The binder covers a mixed surface on a bacterial ParE-like toxin domain-containing protein: strands bearing hydrophobic side chains and a glutamate, an arginine-bearing loop, and a stretch near the N-terminus. The binder is a nanobody, numbered sequentially along its chain. Every structure and outcome here is a computed prediction, not a laboratory measurement.

Target sequence: MNSQALPQFWRLYRALPKEIRLRVAKSYRIWRDEPHSPGLRFKRVGNRRPVYSVRVTDDYRVLGLLETDTIHWFWVGPHDEYERILRSL

Starting nanobody: EVQLLESGGGLVQPGGSLRLSCAASGRTSNIYYMGWFRQAPGKGREFVATIYWSSGTTYYGDSVKGRFTISRDNSKNTAYLQMNSLRAEDTAVYYCAADPLGLDLAPLKSAYGYWGQGTQVTVSS

Predicted starting complex, target first:
């Protein structure tokens, strides 16, 4: 499974606290090698759209869209904002 | 919640023109983008164009740049695709789509939450 991060993901990533940016980077390295590693909780969360989530910490999530065989990472942020986004998926 | 209805398809000669319409109904206040994809026989859906509803900013697929123009009429909740200089390879079912998850995702068919049923465009002599 391939992936790429979109410009909007990078804007959000750069605005994260440093500690969270390091955790996002660690989660990506694990996902790249073992996307179904249990700690990542990599799973589909979109009904109408093939949106997937990754758990970075208890309080932070990443979202990506699956198109063909590529995940397009488009969002990262706090869990409470993630919950609001999930209601529109 | 949102329903999309395409119209304006048909048979046209090479070099001719058609205008497609996509009328949105239902919960249209949540629509930020409307766009068009097309599917030729035996192929996947290809991105054609999208328009950002509030500003009118447009984006086009490479195969249609310079020939197709997307526009909208906010008062009618309707997007239009003006197709000029039509070629045989433009033959496809054209689908209206709405509301990708974000601007960077607009070319990706999987990002769109709502789809019309499609209208056939055939370019043949």

At the start, the binder makes its contacts through the CDR3 loop. Its L101, L105 and L108 lie across target L6, L65, H72 and F74. Its K109 and S110 hydrogen-bond to target E67, while D99 and A111 hold target R49 and D104 reaches the backbone of target Q8. Each variant is compared with the parent sequence, meaning the best design up to that point.

## Variant 1: G113I

The G113I variant is predicted to bind more strongly than the parent sequence. Glycine at this CDR3 position only grazes target R48 and R49, whereas isoleucine packs against both. Arginine has a hydrocarbon stem beneath its charged tip, which probably suits a nonpolar neighbor. Binder Y114 eases away from R48, and binder L105 gains contact with target L65. The change is carried forward.

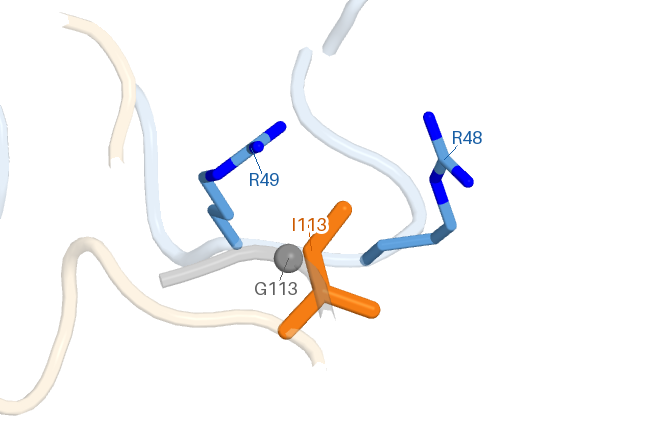
G113I beside target R48 and R49, with the old side chain gray, the new one orange and target residues blue. Here and below, any dashes link polar atoms that lie close in one sampled model; only those that persist from model to model count as bonds in the text.

## Variant 2: D99N+L108R

With D99N+L108R introduced, predicted affinity falls sharply. The model cannot place this binder reliably, so only the old contacts can guide us. Asparagine lacks the charge that D99 uses in its salt bridge to target R49, and arginine brings a charge where L108 rests on target L65, E67 and H72. Either could be responsible, and neither is kept.

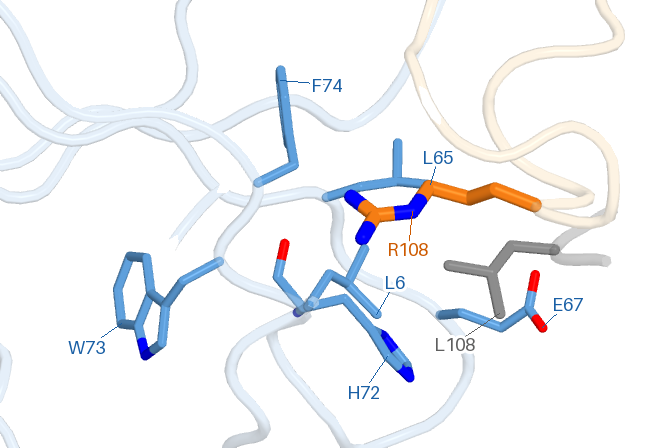
L108R, overlaid on the parent's pose, near target L65, E67 and H72.

## Variant 3: L105M+S110Y

For L105M+S110Y, the prediction is a steep decline from the parent sequence. No dependable pose emerges. Binder L105 had packed on target L6, L65 and F74, while S110 sat against P50 and L65 and hydrogen-bonded to E67. Tyrosine may be too large for the serine's place, but its effect cannot be separated from the methionine's. Both are dropped.

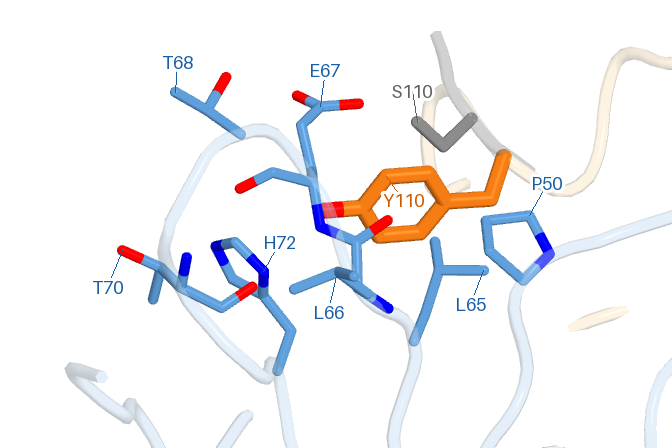
S110Y, overlaid on the parent's pose, near target P50, L65, L66 and E67.

## Variant 4: D99S+Y114E

The model says D99S+Y114E greatly weakens the interface. Serine cannot reproduce the D99 salt bridge to target R49. Glutamate at binder position 114, where tyrosine only brushes target R48, might seem a replacement source of negative charge, yet the complex has no clear arrangement. The parent sequence stands.

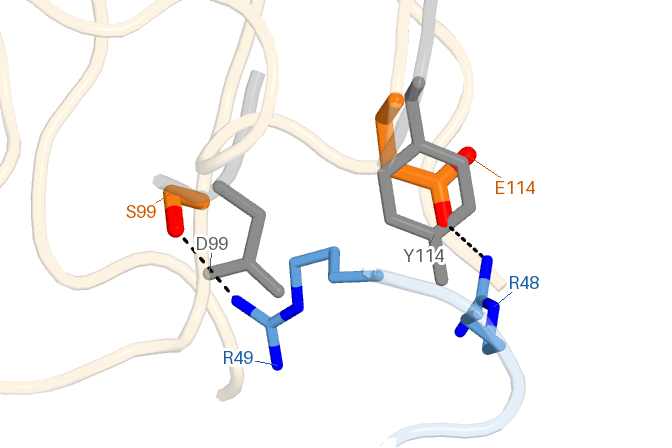
D99S+Y114E with target R48 and R49.

## Variant 5: S110I

The S110I variant is expected to bind far more weakly. This time the change at position 110 comes alone, and it is enough to leave the pose uncertain. Isoleucine removes the hydroxyl that bonds to target E67 and adds branched bulk beside P50 and L65. The site probably needs a small polar residue despite those nonpolar neighbors, and serine stays.

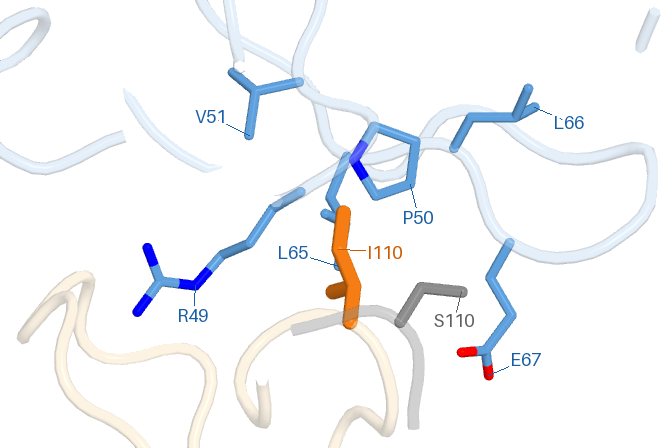
S110I, overlaid on the parent's pose, near target P50, L65 and E67.

## Variant 6: L105Y

With L105Y in place, computed affinity drops steeply. The binder's leucine fits among target L6, L65 and F74, and with tyrosine the model finds no convincing placement. A rigid ring with a polar tip may not fit this hydrophobic patch as leucine does. The change is discarded.

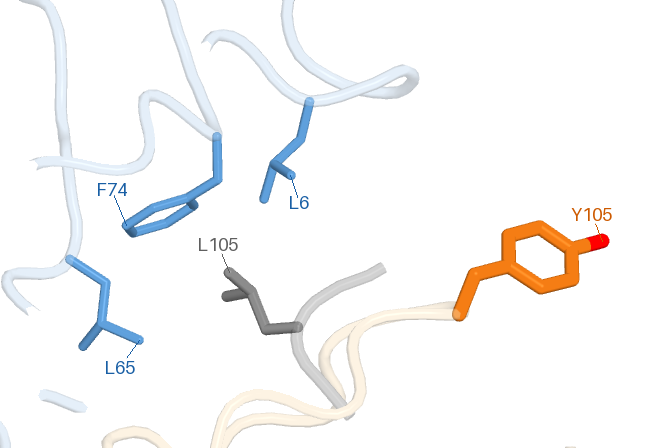
L105Y, overlaid on the parent's pose, near target L6, L65 and F74.

## Variant 7: L101I+I113A

L101I+I113A brings a predicted decline from the parent sequence. In the parent, binder L101 packs on target R49, F74 and L89, and isoleucine keeps R49 and F74 but loses L89. Alanine at 113 barely reaches target R48 and R49, although binder Y114 settles back onto R48. Both changes thin the packing, so either may contribute, and neither is kept.

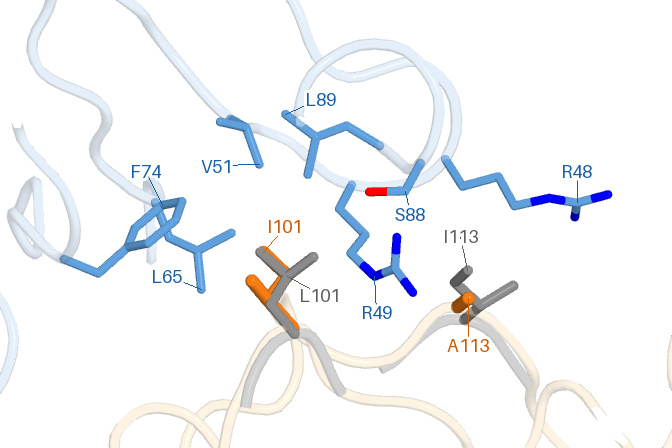
L101I+I113A with target R48, R49, F74 and L89.

## Variant 8: N30S+G102N

According to the model, N30S+G102N strengthens the interface. Binder position 30, in CDR1, makes no lasting target contact with either side chain. In CDR3, G102 has none either, but asparagine's amide offers a hydrogen bond to target Q8, while binder D104 stops packing on that residue. The new bond is the likelier explanation, although the changes are not tested separately. Both enter the parent sequence.

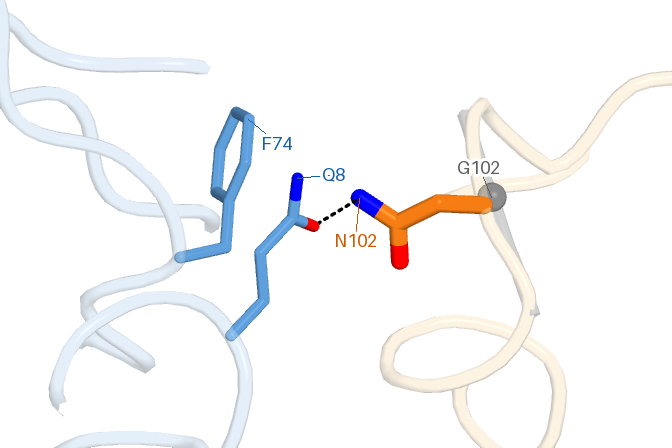
G102N with target Q8 and F74.

## Variant 9: S110A+A111L

The S110A+A111L variant is predicted to bind much more weakly. Alanine is small, but it lacks the hydroxyl that S110 offers target E67. Leucine adds bulk where the backbone of binder A111 bonds to target R49. With no trustworthy pose, we cannot tell whether the missing bond or crowding matters more. Both changes are set aside.

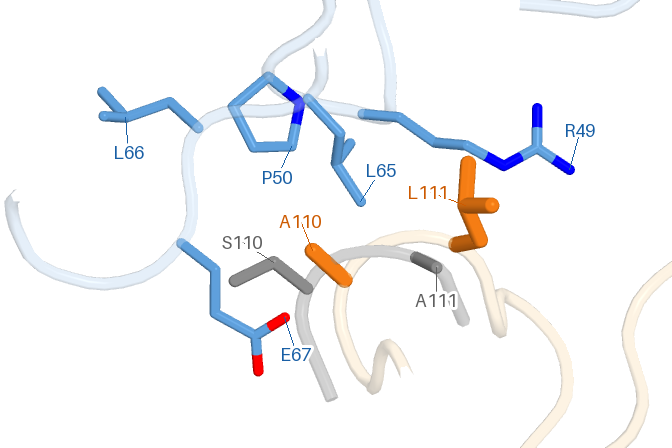
S110A+A111L with target R49, P50, L65 and E67.

## Variant 10: L103E+L108Y

With L103E+L108Y introduced, predicted affinity rises. Binder position 103 has no regular target contact before or after. Tyrosine at 108 keeps leucine's packing on target L65, E67 and H72, extends to L6 and hydrogen-bonds to Q4, so both its ring and its hydroxyl find partners.

Nearby, binder K109 gains a salt bridge to target E67, S110 bonds to the backbone of L66, and A111 packs on L65, while L105 gives up L6. The contacts point to the tyrosine, but a contribution from E103 cannot be excluded. Both changes are carried forward.

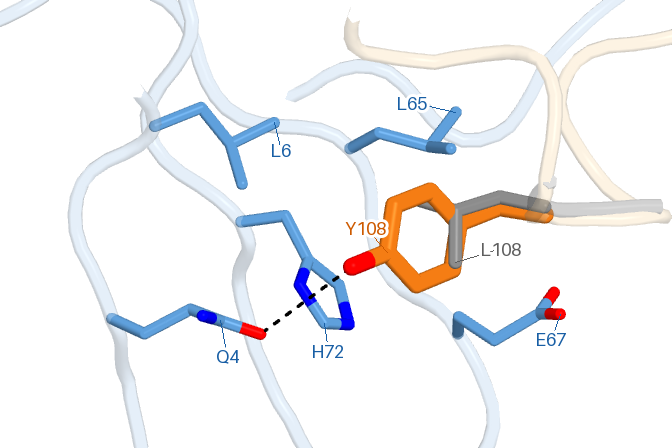
L108Y with target Q4, L6, L65, E67 and H72.

## Variant 11: Y108H+Y114M

The forecast for Y108H+Y114M is a large decline from the parent sequence. Histidine is shorter and more polar than Y108 and may not span target Q4, L6 and L65. By now binder Y114 packs on target R48 and hydrogen-bonds to it, a double role that methionine is poorly equipped for. The pose is unresolved, and both tyrosines are retained.

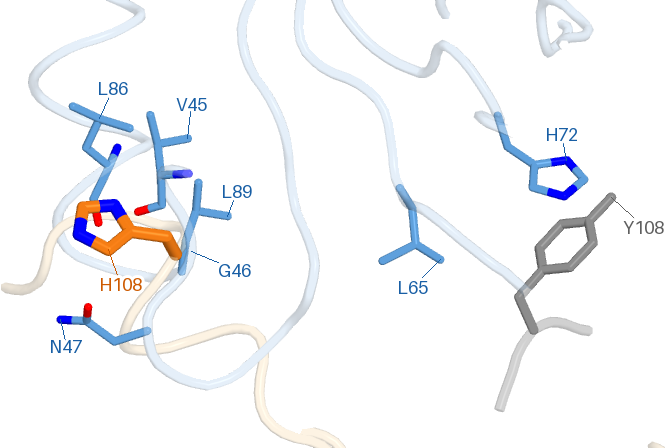
Y108H, overlaid on the parent's pose, with target residues including L65 and H72.

## Variant 12: D99T+Y114K

The model says D99T+Y114K severely weakens the interface. Threonine hardly touches target R49, losing both the salt bridge and the backbone hydrogen bond of D99. Lysine at 114 loses hold of target R48, plausibly because like charges repel. The losses spread: binder L101 leaves target F74, Y108 loses its bond to Q4, and K109 its salt bridge to E67. New packing by binder D104 and S110 does not compensate, and the pair is dropped.

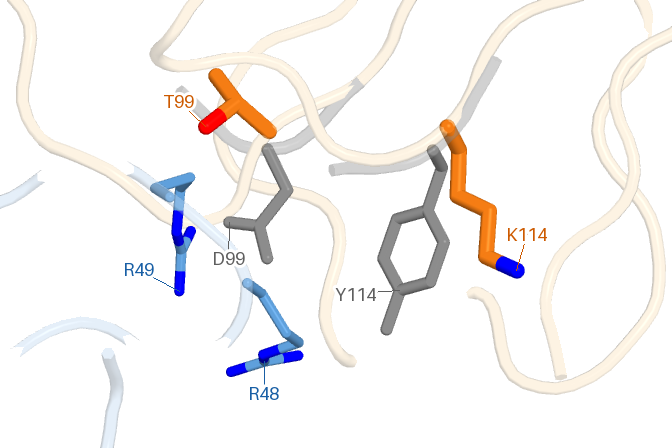
D99T+Y114K with target R48 and R49.

## Variant 13: L105K

The L105K variant is expected to bind far more weakly. Binder L105 lies on target L65 and F74, where lysine would probably bury a charge without a partner, and the model settles on no reliable pose. Together with L105Y, this suggests a need for a compact nonpolar side chain. Leucine remains.

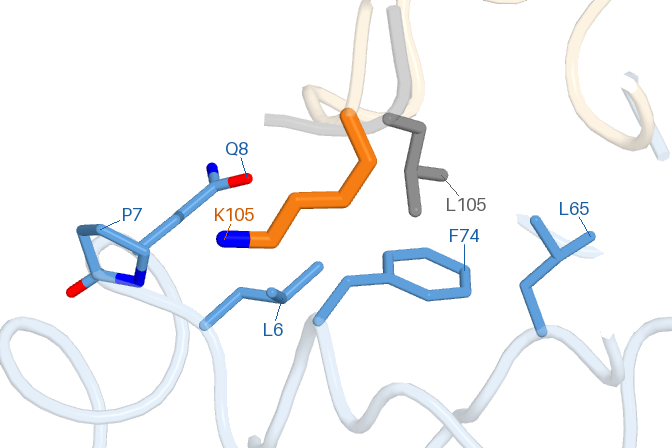
L105K, overlaid on the parent's pose, near target L6, L65 and F74.

## Variant 14: D104A+A111R

With D104A+A111R introduced, modelled affinity falls a long way. Binder D104 had packed on target L6 and P7 and bonded to the backbone of Q8, which alanine's side chain cannot do. Arginine at 111 puts bulk and positive charge beside target R49 and L65. No clear pose is available to distinguish these possible causes, and neither change is kept.

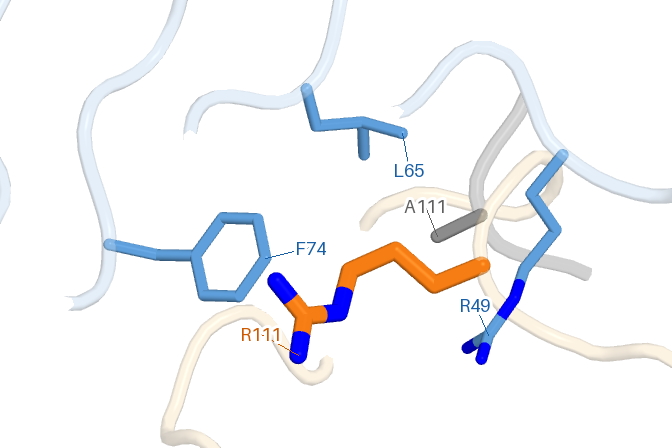
A111R with target R49, L65 and F74.

## Variant 15: P100T

For P100T, the prediction shows no real departure from the parent sequence. Proline and threonine alike only skim target R49. Binder L105 regains target L6, while the salt bridges of binder D99 and K109 and the N102 bond to target Q8 disappear. The contacts do not explain why those losses cost so little. Without a gain, proline stays.

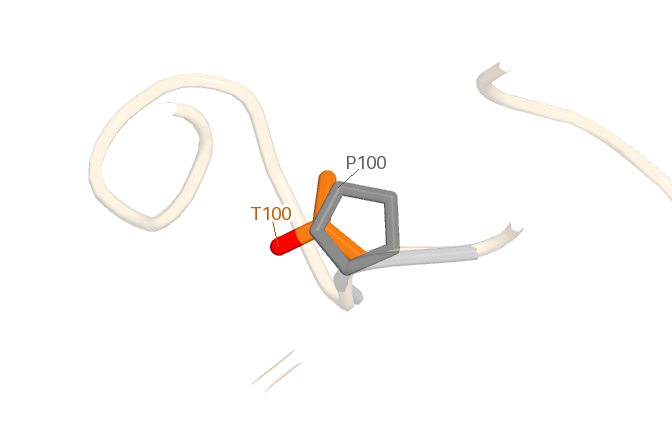
P100T, with no target residue close enough to be drawn.

## Variant 16: L101G

The model says L101G weakens the interface. The binder's leucine packs on target R49, F74 and L89, whereas glycine leaves F74 and barely meets the others. Lost nonpolar packing is the likely cost, consistent with the earlier variant containing L101I. The change is not adopted.

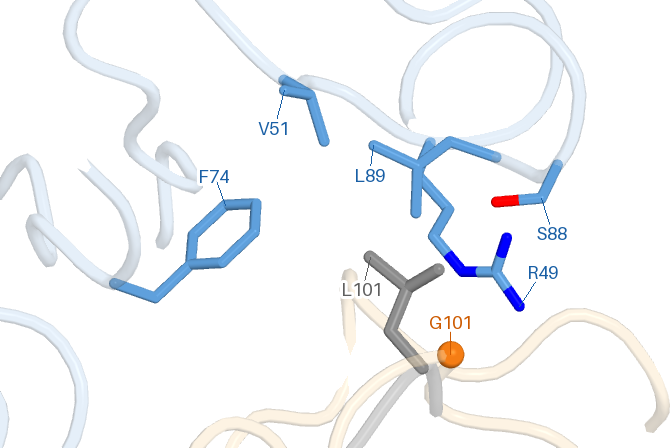
L101G with target R49, F74 and L89.

## Variant 17: S110R

The S110R variant is predicted to bind much more weakly. Arginine might look like a good partner for target E67, but binder S110 is already tucked against P50 and bonded to E67 and the backbone of L66. A long side chain probably cannot keep that close geometry, and the pose becomes indeterminate. Serine is retained.

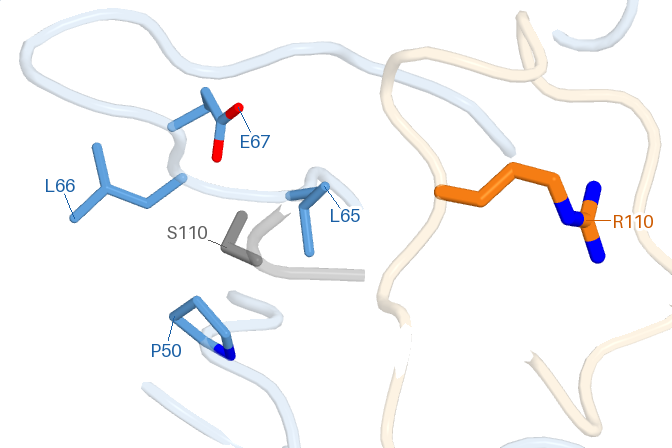
S110R, overlaid on the parent's pose, near target P50, L65, L66 and E67.

## What the target wants from a binder

The best design is variant 10, which carries N30S+G102N+L103E+L108Y+G113I. It is predicted to bind far more strongly than the starting nanobody, with a confidently modelled interface. CDR3 still dominates, joined by a salt bridge from binder framework residue E1 to target R48.

Final nanobody: EVQLLESGGGLVQPGGSLRLSCAASGRTSSIYYMGWFRQAPGKGREFVATIYWSSGTTYYGDSVKGRFTISRDNSKNTAYLQMNSLRAEDTAVYYCAADPLNEDLAPYKSAYIYWGQGTQVTVSS

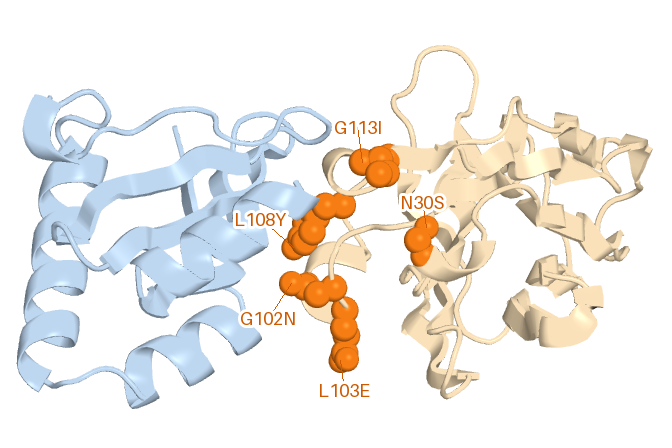
The final complex, with the target pale blue, the binder pale orange and side chains that differ from the start as orange spheres.

The predictions favor leucines at binder positions 101 and 105 to cover the hydrophobic surface around target F74, and serine at 110 for close hydrogen bonding to target L66 and E67. Beside target R48 and R49, they favor the nonpolar bulk of isoleucine at 113.

Other preferences are less certain because they come from paired changes. Tyrosine at binder position 108 and asparagine at 102 appear useful for reaching target Q4 and Q8. Aspartate at 99 and tyrosine at 114 suit the target's arginines, aspartate at 104 suits the backbone of Q8, and a small alanine at 111 fits beside R49 and L65.

The predictions argue against larger side chains at binder position 110, tyrosine or lysine at 105, and stripping away the side chain at 101. More tentatively, they discourage removing the negative charge at 99 or bringing positive charge up against the target's arginines.